A methionine set among acidic side chains marks the site on this target, a DUF86 domain-containing protein from Cyanobacteriota. The site is mostly helical, and the binder is a nanobody. Every structure and binding effect described here is a computer prediction, with nothing measured.

Target sequence: MQRDKEYILDILEAARKICNYTDGVTFKEFCANEEKQDAVIRRITIIGEATKRLSAEFRQNYPQIEWQEVAGMRDVVVHDYNRVNVRMVWDVVQQDIPQLMSVLTSLEE

Starting nanobody: QVQLVESGGGSVQAGGSLRLSCAASGRRVSRYNMAWFRQAPGKERENVAVIARFVGPTYYAESVKGRFTISRDNAKNTVYLQMNSLKPEDTAVYYCAADQHYAEDLSDPDAYEYWGQGTQVTVSS

Predicted complex (target, then binder):
């Protein structure tokens, strides 16, 4: 329970960095920028790992969140070690990251 | 990739309730933005409700807000639309829709690649 708040903050920080990395970036620019793609994927991986560390009790209190899918977000965007689905990375950045931040920020209240 | 089958439609008196089911196969529903649309005869298909993938915020058309509830059951791989306080203007064919990708407007039918065949709901006055 006490450790869960630390993991939530880790998730929020990683999500905020993803938003900063992609602020003002078009999809075409994102596709052409492997360094930015790699930076975003690293933050997605951190989100997944921190999510896996959340207690079962915490996750059970918020069944509306698909915790298994959040924890496995990297596997959605990366097939094999170095095959990146850039469109799926972009979709995560545009939809899932802002929604995750919104939900988790409200839980800290 | 994902296949959607609606069920639970039928006829009901005004003020009644129905629960529609959208059973998915091939993929987990939690990985898709899922939506219910409806189309009355001679009208454009309109969004009724959305449940977003992953974290799952929900959105409702103003005309159904407070009466309809969209939900997801991962164990059954099924999305539901609970329709309460039904009105004759709710009469339509109801469609389940799914898509994996970001769209600026999830109430737009063009945002969805996968569709069920539809189920008829008829509300008598």
């Amino acid at each position: 329970m006490q450790r869960d708040k630390e993991y939530i903050l880790d998730i929020l920080e990683a999500a905020r960095k993803i938003c900063n990395y992609t602020d003002g970036v078009t999809f075409k620019e994102f596709c052409a920028n492997e360094e930015k793609q790699d930076a975003v994927i690293r933050r997605i991986t951190i989100i997944g790992e921190a999510t896996k560390r959340l207690s079962a009790e915490f996750r059970q209190n918020y069944p509306q969140i698909e915790w298994q899918e959040v924890a496995g977000m990297r596997d959605v965007v990366v097939h094999d070690y170095n095959r990146v689905n850039v469109r799926m990375v972009w979709d995560v950045v545009q939809q899932d990251i802002p929604q995750l931040m919104s939900v988790l920020t409200s839980l800290e209240e | 990739q994902v296949q959607l089958v609606e069920s639970g439609g039928g006829s009901v008196q005004a003020g009644g309730s129905l629960r529609l089911s959208c059973a998915a196969s091939g993929r987990r529903v939690s990985r898709y933005n899922m939506a219910w649309f409806r189309q009355a005869p001679g009208k454009e298909r309109e969004n009724v409700a959305v449940i977003a993938r992953f974290v799952g915020p929900t959105y409702y058309a103003e005309s159904v807000k407070g009466r309809f509830t969209i939900s997801r059951d991962n164990a059954k791989n099924t999305v539901y639309l609970q329709m309460n306080s039904l009105k004759p203007e709710d009469t339509a064919v109801y469609y389940c829709a799914a898509d994996q990708h970001y769209a600026e407007d999830l109430s737009d039918p063009d945002a969805y690649e996968y569709w069920g065949q539809g189920t008829q709901v008829t509300v008598s006055s």

Numbering runs sequentially along each chain, without an antibody scheme. Mutations are always in the nanobody, and each mutant is built on and compared with the current lead, initially the starting design.

## Mutant 1

What happens with R28P in CDR1 and Y59F in CDR2?

Prediction: The mutant ranks lower. Arg28 forms a salt bridge with the target's Glu69, whereas proline makes no lasting contact. Position 59 only grazes the target's Gln99 either way, so the lost charge pair is the likelier cause.

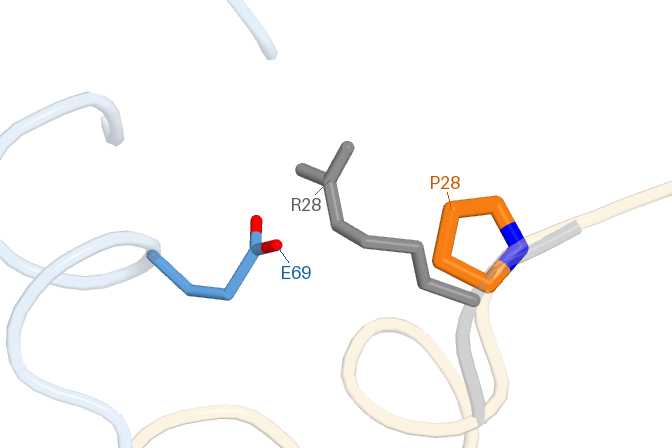
R28P beside target Glu69, with the old side chain gray, the new one orange and target residues blue. Dashes in these pictures mark polar contacts in a single prediction; the text counts only contacts that most of the models share.

## Mutant 2

How does S30A in CDR1 fare alongside F54Y, V55G and P57L in CDR2?

Prediction: It ranks far lower, with no reliable binding geometry. In the current lead, Ser30 hydrogen-bonds to target Glu69, Phe54 rests against target Met73 and Val76, and Val55 meets target Leu100 and Val103. A hydroxyl on the ring and a missing valine side chain could both spoil this hydrophobic fit.

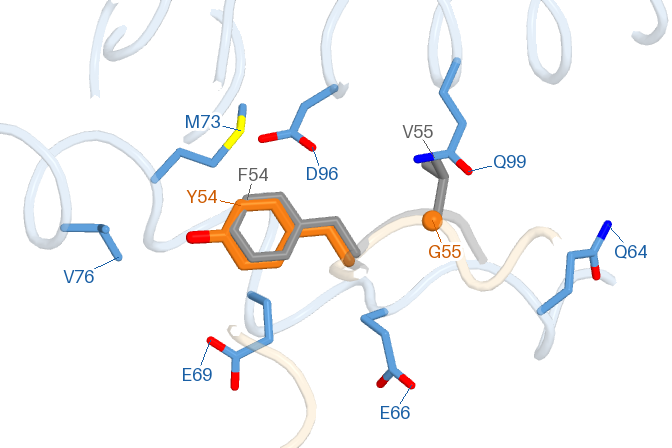
F54Y and V55G near target Glu69, Met73, Val76 and Gln99.

## Mutant 3

What follows from R31K, R53K, F54Y and P57M?

Prediction: These mutations are predicted to impair binding severely, leaving the placement uncertain. Arg31 and Arg53 pair with the target's Glu69 and Asp96, respectively. Lysine keeps the charge but lacks arginine's broad hydrogen-bonding group, although Tyr54 is again a suspect.

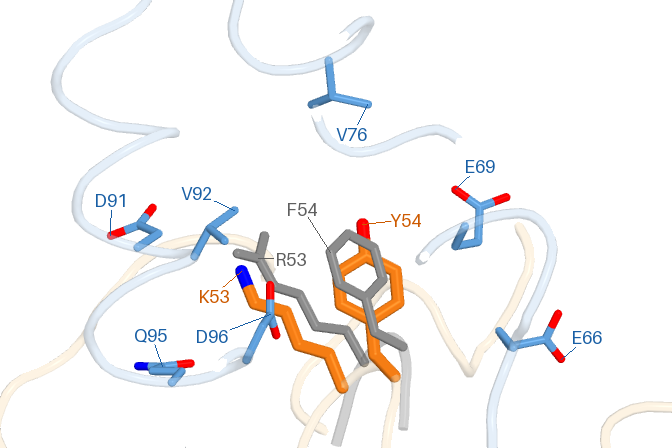
F54Y and R53K near target Glu69, Val76 and Asp96.

## Mutant 4

What does P57N do alone?

Prediction: The ranking is essentially unchanged, and the current lead stays. Asparagine lies against target Gln99, as proline does. Nanobody Tyr59 gains a hydrogen bond to that glutamine, while Ser30 and the Phe54 backbone lose contacts with target Glu66, perhaps an even trade.

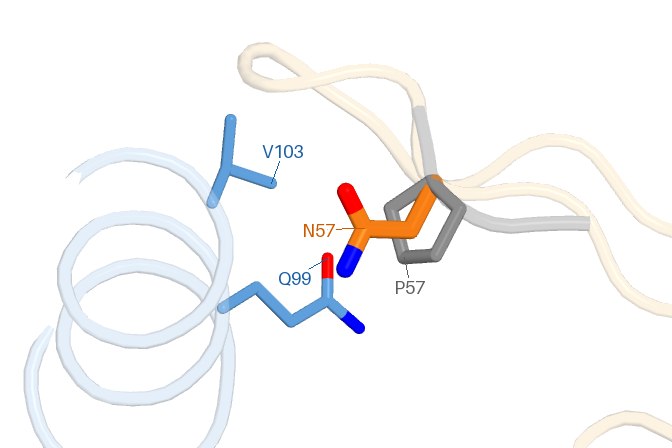
P57N beside target Gln99 and Val103.

## Mutant 5

How does CDR2 respond to R53V, F54N, V55I and P57Q?

Prediction: The mutant ranks much lower and cannot be placed reliably. Valine cannot reproduce Arg53's salt bridge to target Asp96, and asparagine puts a small polar group where Phe54 covers nonpolar surface. Either could contribute.

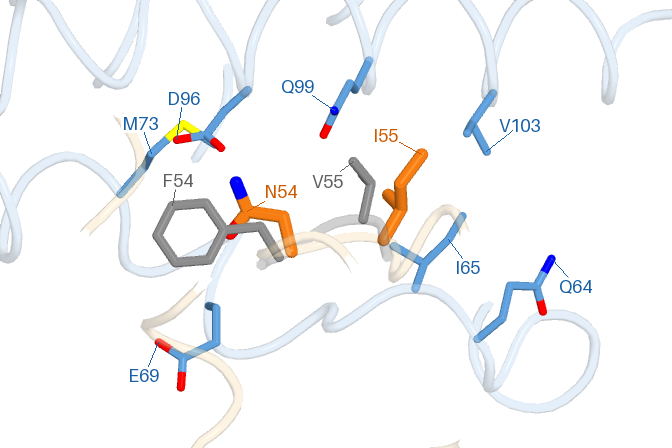
F54N and V55I, overlaid on the earlier design's pose, near target Met73, Asp96 and Val103.

## Mutant 6

What if F54Y and P57Y are combined with Q100L and Y102Q in CDR3?

Prediction: Binding is predicted to be strongly impaired, with no trustworthy complex. Tyr102 normally lies along the target's Asp91, Gln94 and Gln95, and glutamine lacks its flat ring. Tyr54 also recurs, but always with other mutations, so its own effect is unknown.

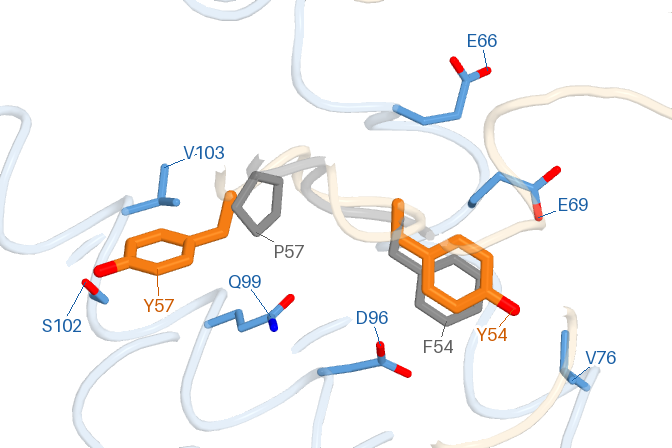
F54Y and P57Y near target Glu69, Val76, Asp96 and Gln99.

## Mutant 7

What is the effect of P57D?

Prediction: This mutant ranks lower. Proline's contact with target Gln99 gives way to a light touch on Gln99 and Val103. Since the similarly sized asparagine is tolerated, the negative charge probably suits this acidic site poorly.

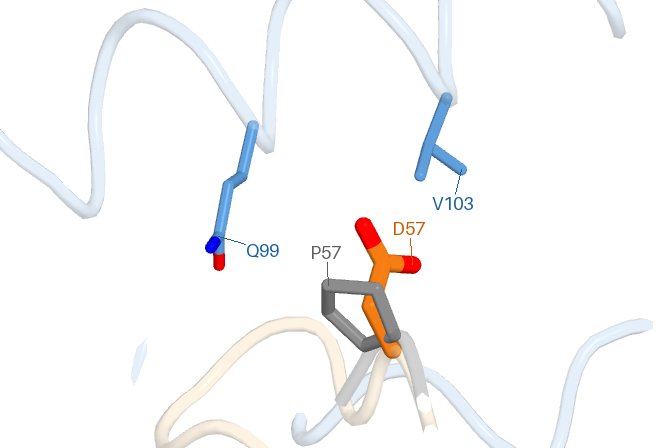
P57D beside target Gln99 and Val103.

## Mutant 8

Where does F54I rank when paired with D99I in CDR3?

Prediction: It ranks far higher and becomes the current lead. Ile54 keeps the backbone hydrogen bond to target Glu66 but loses Met73 and Val76. Nanobody position 99 makes no steady contact before or after, so contacts do not explain the gain. Removing a negative charge may ease repulsion or alter CDR3's shape, but neither mutation is tested alone.

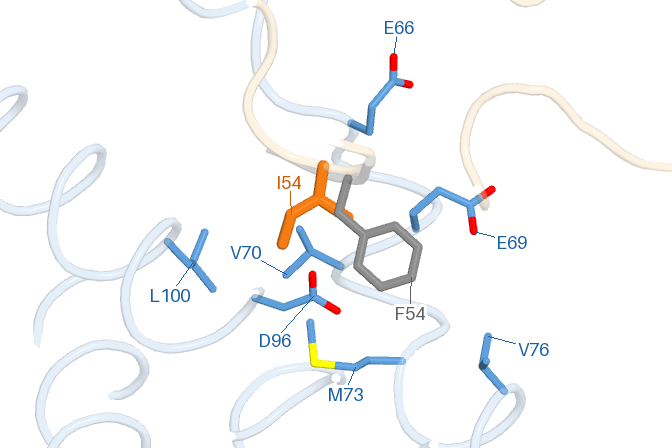
F54I near target Glu66, Glu69, Met73 and Val76.

## Mutant 9

What do S30Y, N33Y, H101Y and Y102Q do together?

Prediction: They are predicted to impair binding greatly, and the geometry becomes unreliable. Ser30, Asn33 and His101 hydrogen-bond to the target's Glu69, Gln95 and Asp91, respectively. Bulkier tyrosines may not fit there, and the Tyr102 ring is gone too.

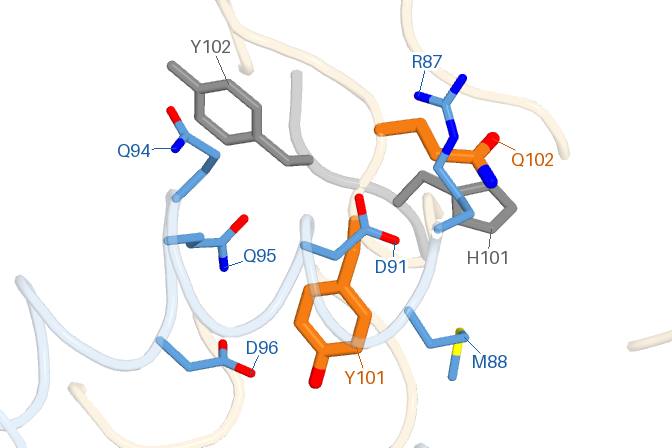
H101Y and Y102Q, overlaid on the earlier design's pose, near target Arg87, Asp91 and Gln95.

## Mutant 10

How does the combination of Y32F, I54G, H101Y and P109E fare?

Prediction: It ranks far lower, without a dependable placement. Glycine removes the side chain that meets target Glu69 and Asp96, while tyrosine may disturb His101's fit against target Arg87 and Asp91. Nanobody Tyr32 and Pro109 have no steady target contacts to lose.

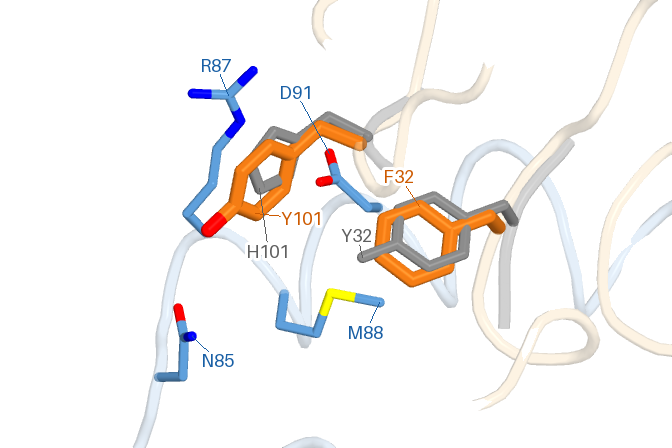
H101Y and Y32F near target Arg87, Met88 and Asp91.

## Mutant 11

What happens with N33L in CDR1 and A103S in CDR3?

Prediction: The pair ranks lower. Leucine cannot keep Asn33's hydrogen bond to target Gln95, and both new residues merely brush that glutamine. Nanobody Arg28 and Arg31 also lose their salt bridges to target Glu69, which may outweigh Ile54's new contact with target Leu100.

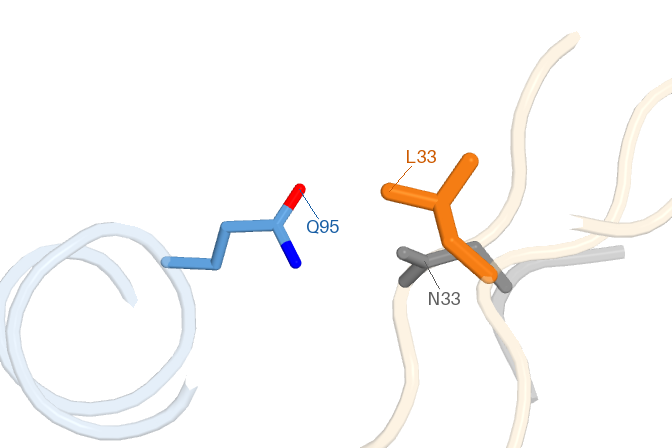
N33L beside target Gln95.

## Mutant 12

What does A103S do by itself?

Prediction: It ranks about level and is not kept. Neither alanine nor serine contacts the target steadily, although nanobody Arg28 loses its bridge to target Glu69. This points to N33L, alone or together with the serine, as the previous mutant's problem.

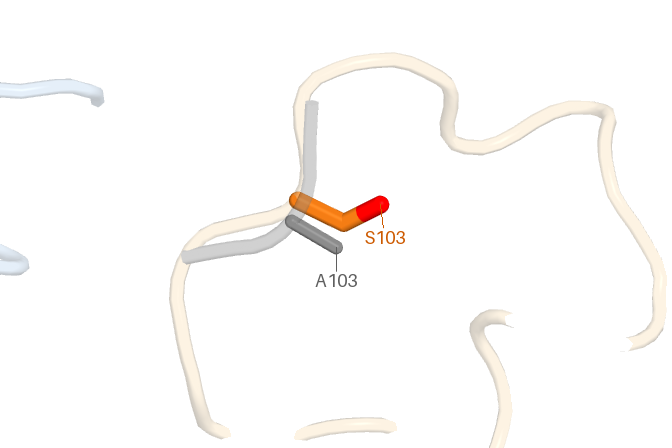
A103S, with no target residue close enough to be drawn.

## Mutant 13

How does N33L fare with Y102N?

Prediction: A large drop in ranking follows, and the binding geometry is uncertain. In the current lead, both positions contact target Gln95. The drop exceeds that of N33L with A103S, suggesting that small, polar asparagine is a poor substitute for the Tyr102 ring.

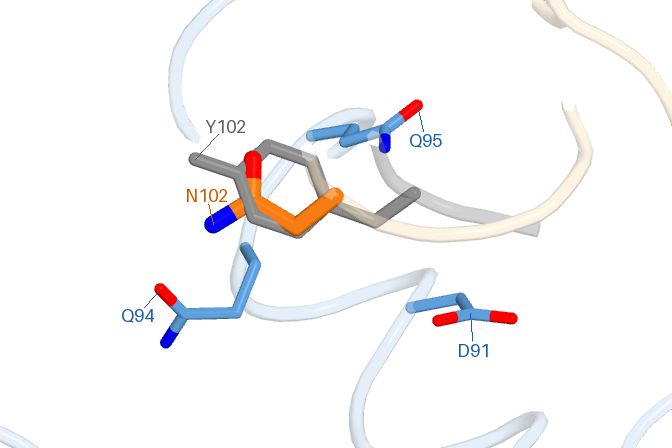
Y102N near target Asp91, Gln94 and Gln95.

## Mutant 14

What results from R31T, N33Q, R53F and Y102F?

Prediction: The mutant ranks much lower, with no credible complex. Threonine and phenylalanine cannot form the arginines' salt bridges to target Glu69 and Asp96. That plausibly matters more than losing the Tyr102 hydroxyl, though the effects cannot be separated.

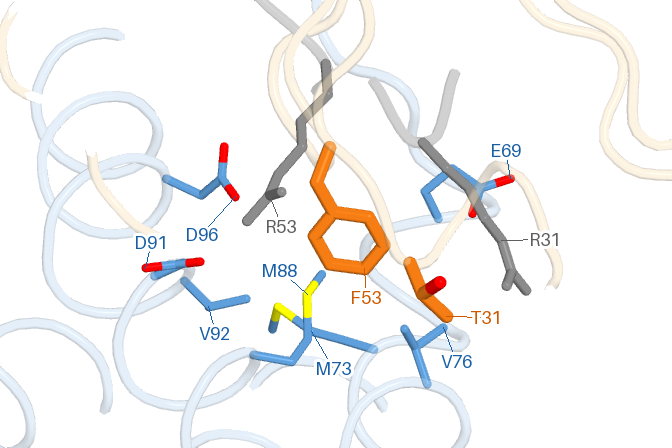
R53F and R31T near target Glu69, Met88 and Asp96.

## Mutant 15

What about A52F, R53G, I54V and Y102K?

Prediction: Binding is predicted to be severely impaired, and no orientation is reliable. Arg53's bridge to target Asp96 and the Tyr102 ring are both removed. Phenylalanine may also be too large where Ala52 just reaches target Gln95 and Gln99.

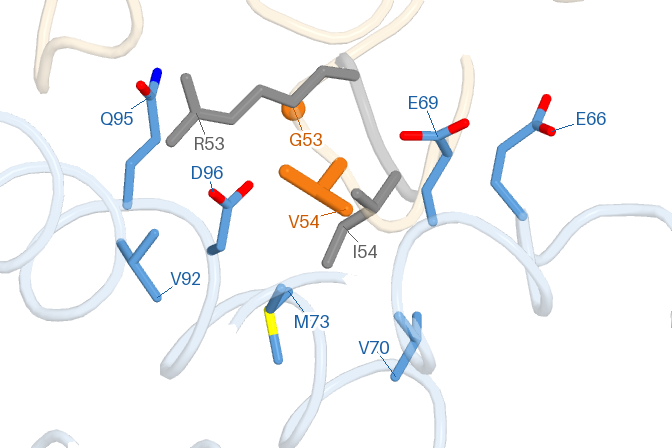
I54V and R53G near target Glu69, Met73 and Asp96.

## Mutant 16

How do S30A, N33L, I54F and A103S perform together?

Prediction: The mutant ranks higher and becomes the current lead, retaining Ile99. The restored Phe54 reaches target Val70, Met73 and Val76. Leu33 now rests against target Gln95, which also forms a backbone hydrogen bond with nanobody Ser103. Better nonpolar packing may offset the lost Ser30 hydrogen bond and Arg31 salt bridge to target Glu69. No mutation can be credited alone, but N33L evidently can be accommodated in this setting.

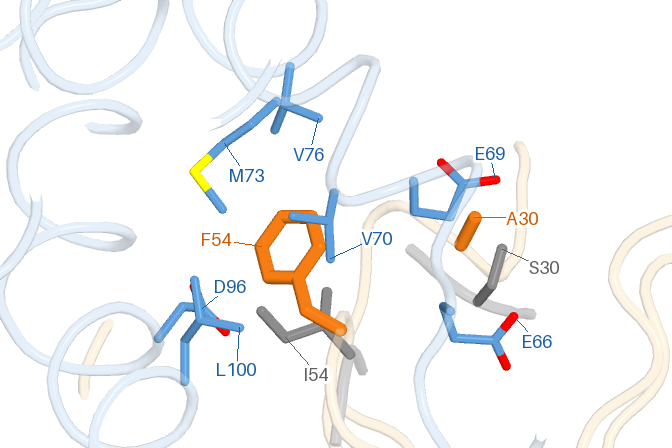
I54F and S30A near target Glu69, Val70, Met73 and Val76.

## Mutant 17

What does V29F do in CDR1?

Prediction: It is predicted to improve binding and is carried forward. Neither valine nor phenylalanine contacts the target steadily. However, nanobody Arg28 gains a salt bridge to target Asp80, and Arg31 hydrogen-bonds to the backbone of target Val76 and Val78. The larger side chain probably reshapes CDR1, repositioning its arginines.

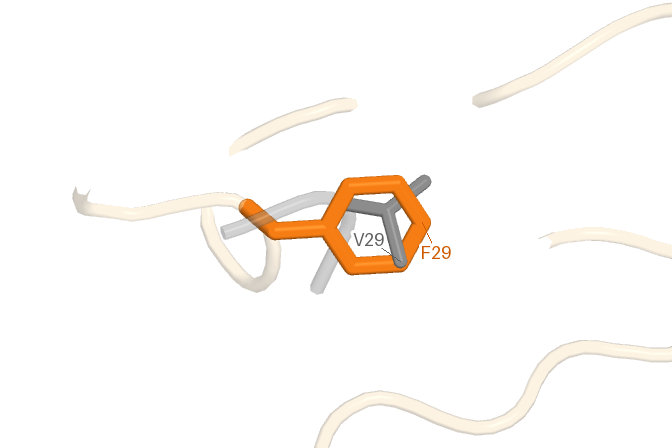
V29F, with no target residue close enough to be drawn.

## Mutant 18

What follows from R27Y in CDR1 and G56Q in CDR2?

Prediction: The pair ranks far lower. Tyrosine only skims target Asp80, with which Arg27 forms a salt bridge. Gln56 keeps glycine's backbone bond to target Gln64 and adds a hydrogen bond to Glu66, but framework Arg72 loses its packing against that glutamate. Either loss could contribute.

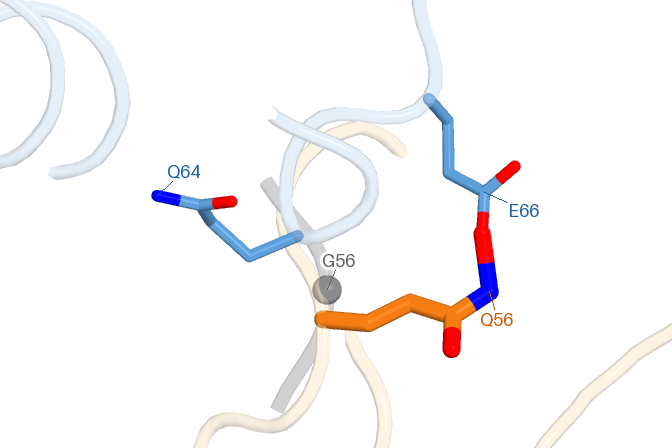
G56Q beside target Gln64 and Glu66.

## Mutant 19

What is the effect of T58K in CDR2?

Prediction: The mutant ranks much lower. Threonine hardly reaches target Gln99, whereas lysine lies against it and forms a hydrogen bond. Nanobody Arg72 again loses its packing against target Glu66, though the contacts do not clearly explain so large a drop.

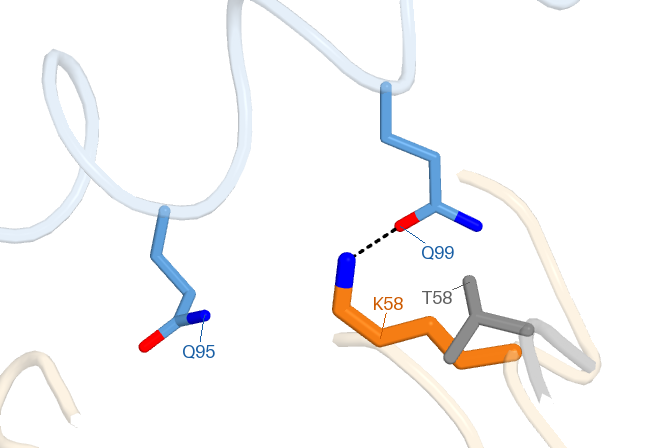
T58K near target Gln95 and Gln99.

## What the target wants

The best design is mutant 17, which ranks far above the start and has a confidently predicted interface. It carries V29F, S30A, N33L, D99I and A103S.

Final nanobody: QVQLVESGGGSVQAGGSLRLSCAASGRRFARYLMAWFRQAPGKERENVAVIARFVGPTYYAESVKGRFTISRDNAKNTVYLQMNSLKPEDTAVYYCAAIQHYSEDLSDPDAYEYWGQGTQVTVSS

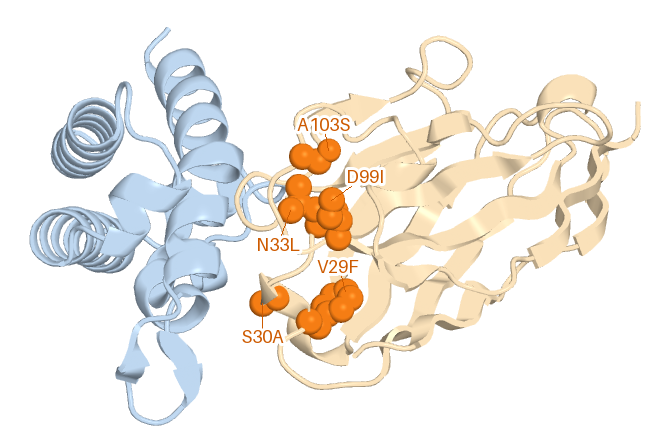
The final complex, with the target pale blue, the nanobody pale orange and side chains that differ from the start as orange spheres.

The predictions favor a hydrophobic center flanked by arginines. Nanobody Phe54 covers target Val70, Met73, Val76 and Val92, while Val55 meets target Leu100 and Val103. Backbone hydrogen bonds tie nanobody positions 54 and 56 to target Glu66 and Gln64. Arg27 and Arg28 pair with target Asp80, Arg53 pairs with target Asp96, and Arg31 binds the target's backbone, apparently helped by Phe29. In CDR3, the predictions favor keeping Tyr102 along target Asp91, Gln94 and Gln95, and both leads that follow mutant 8 retain its uncharged Ile99.

They disfavor aspartate at nanobody position 57 and lysine at 58. On less certain evidence from combined mutations, they also argue against replacing the interface arginines or Tyr102, putting a polar or very small residue at 54, or disturbing framework Arg72's contact with target Glu66.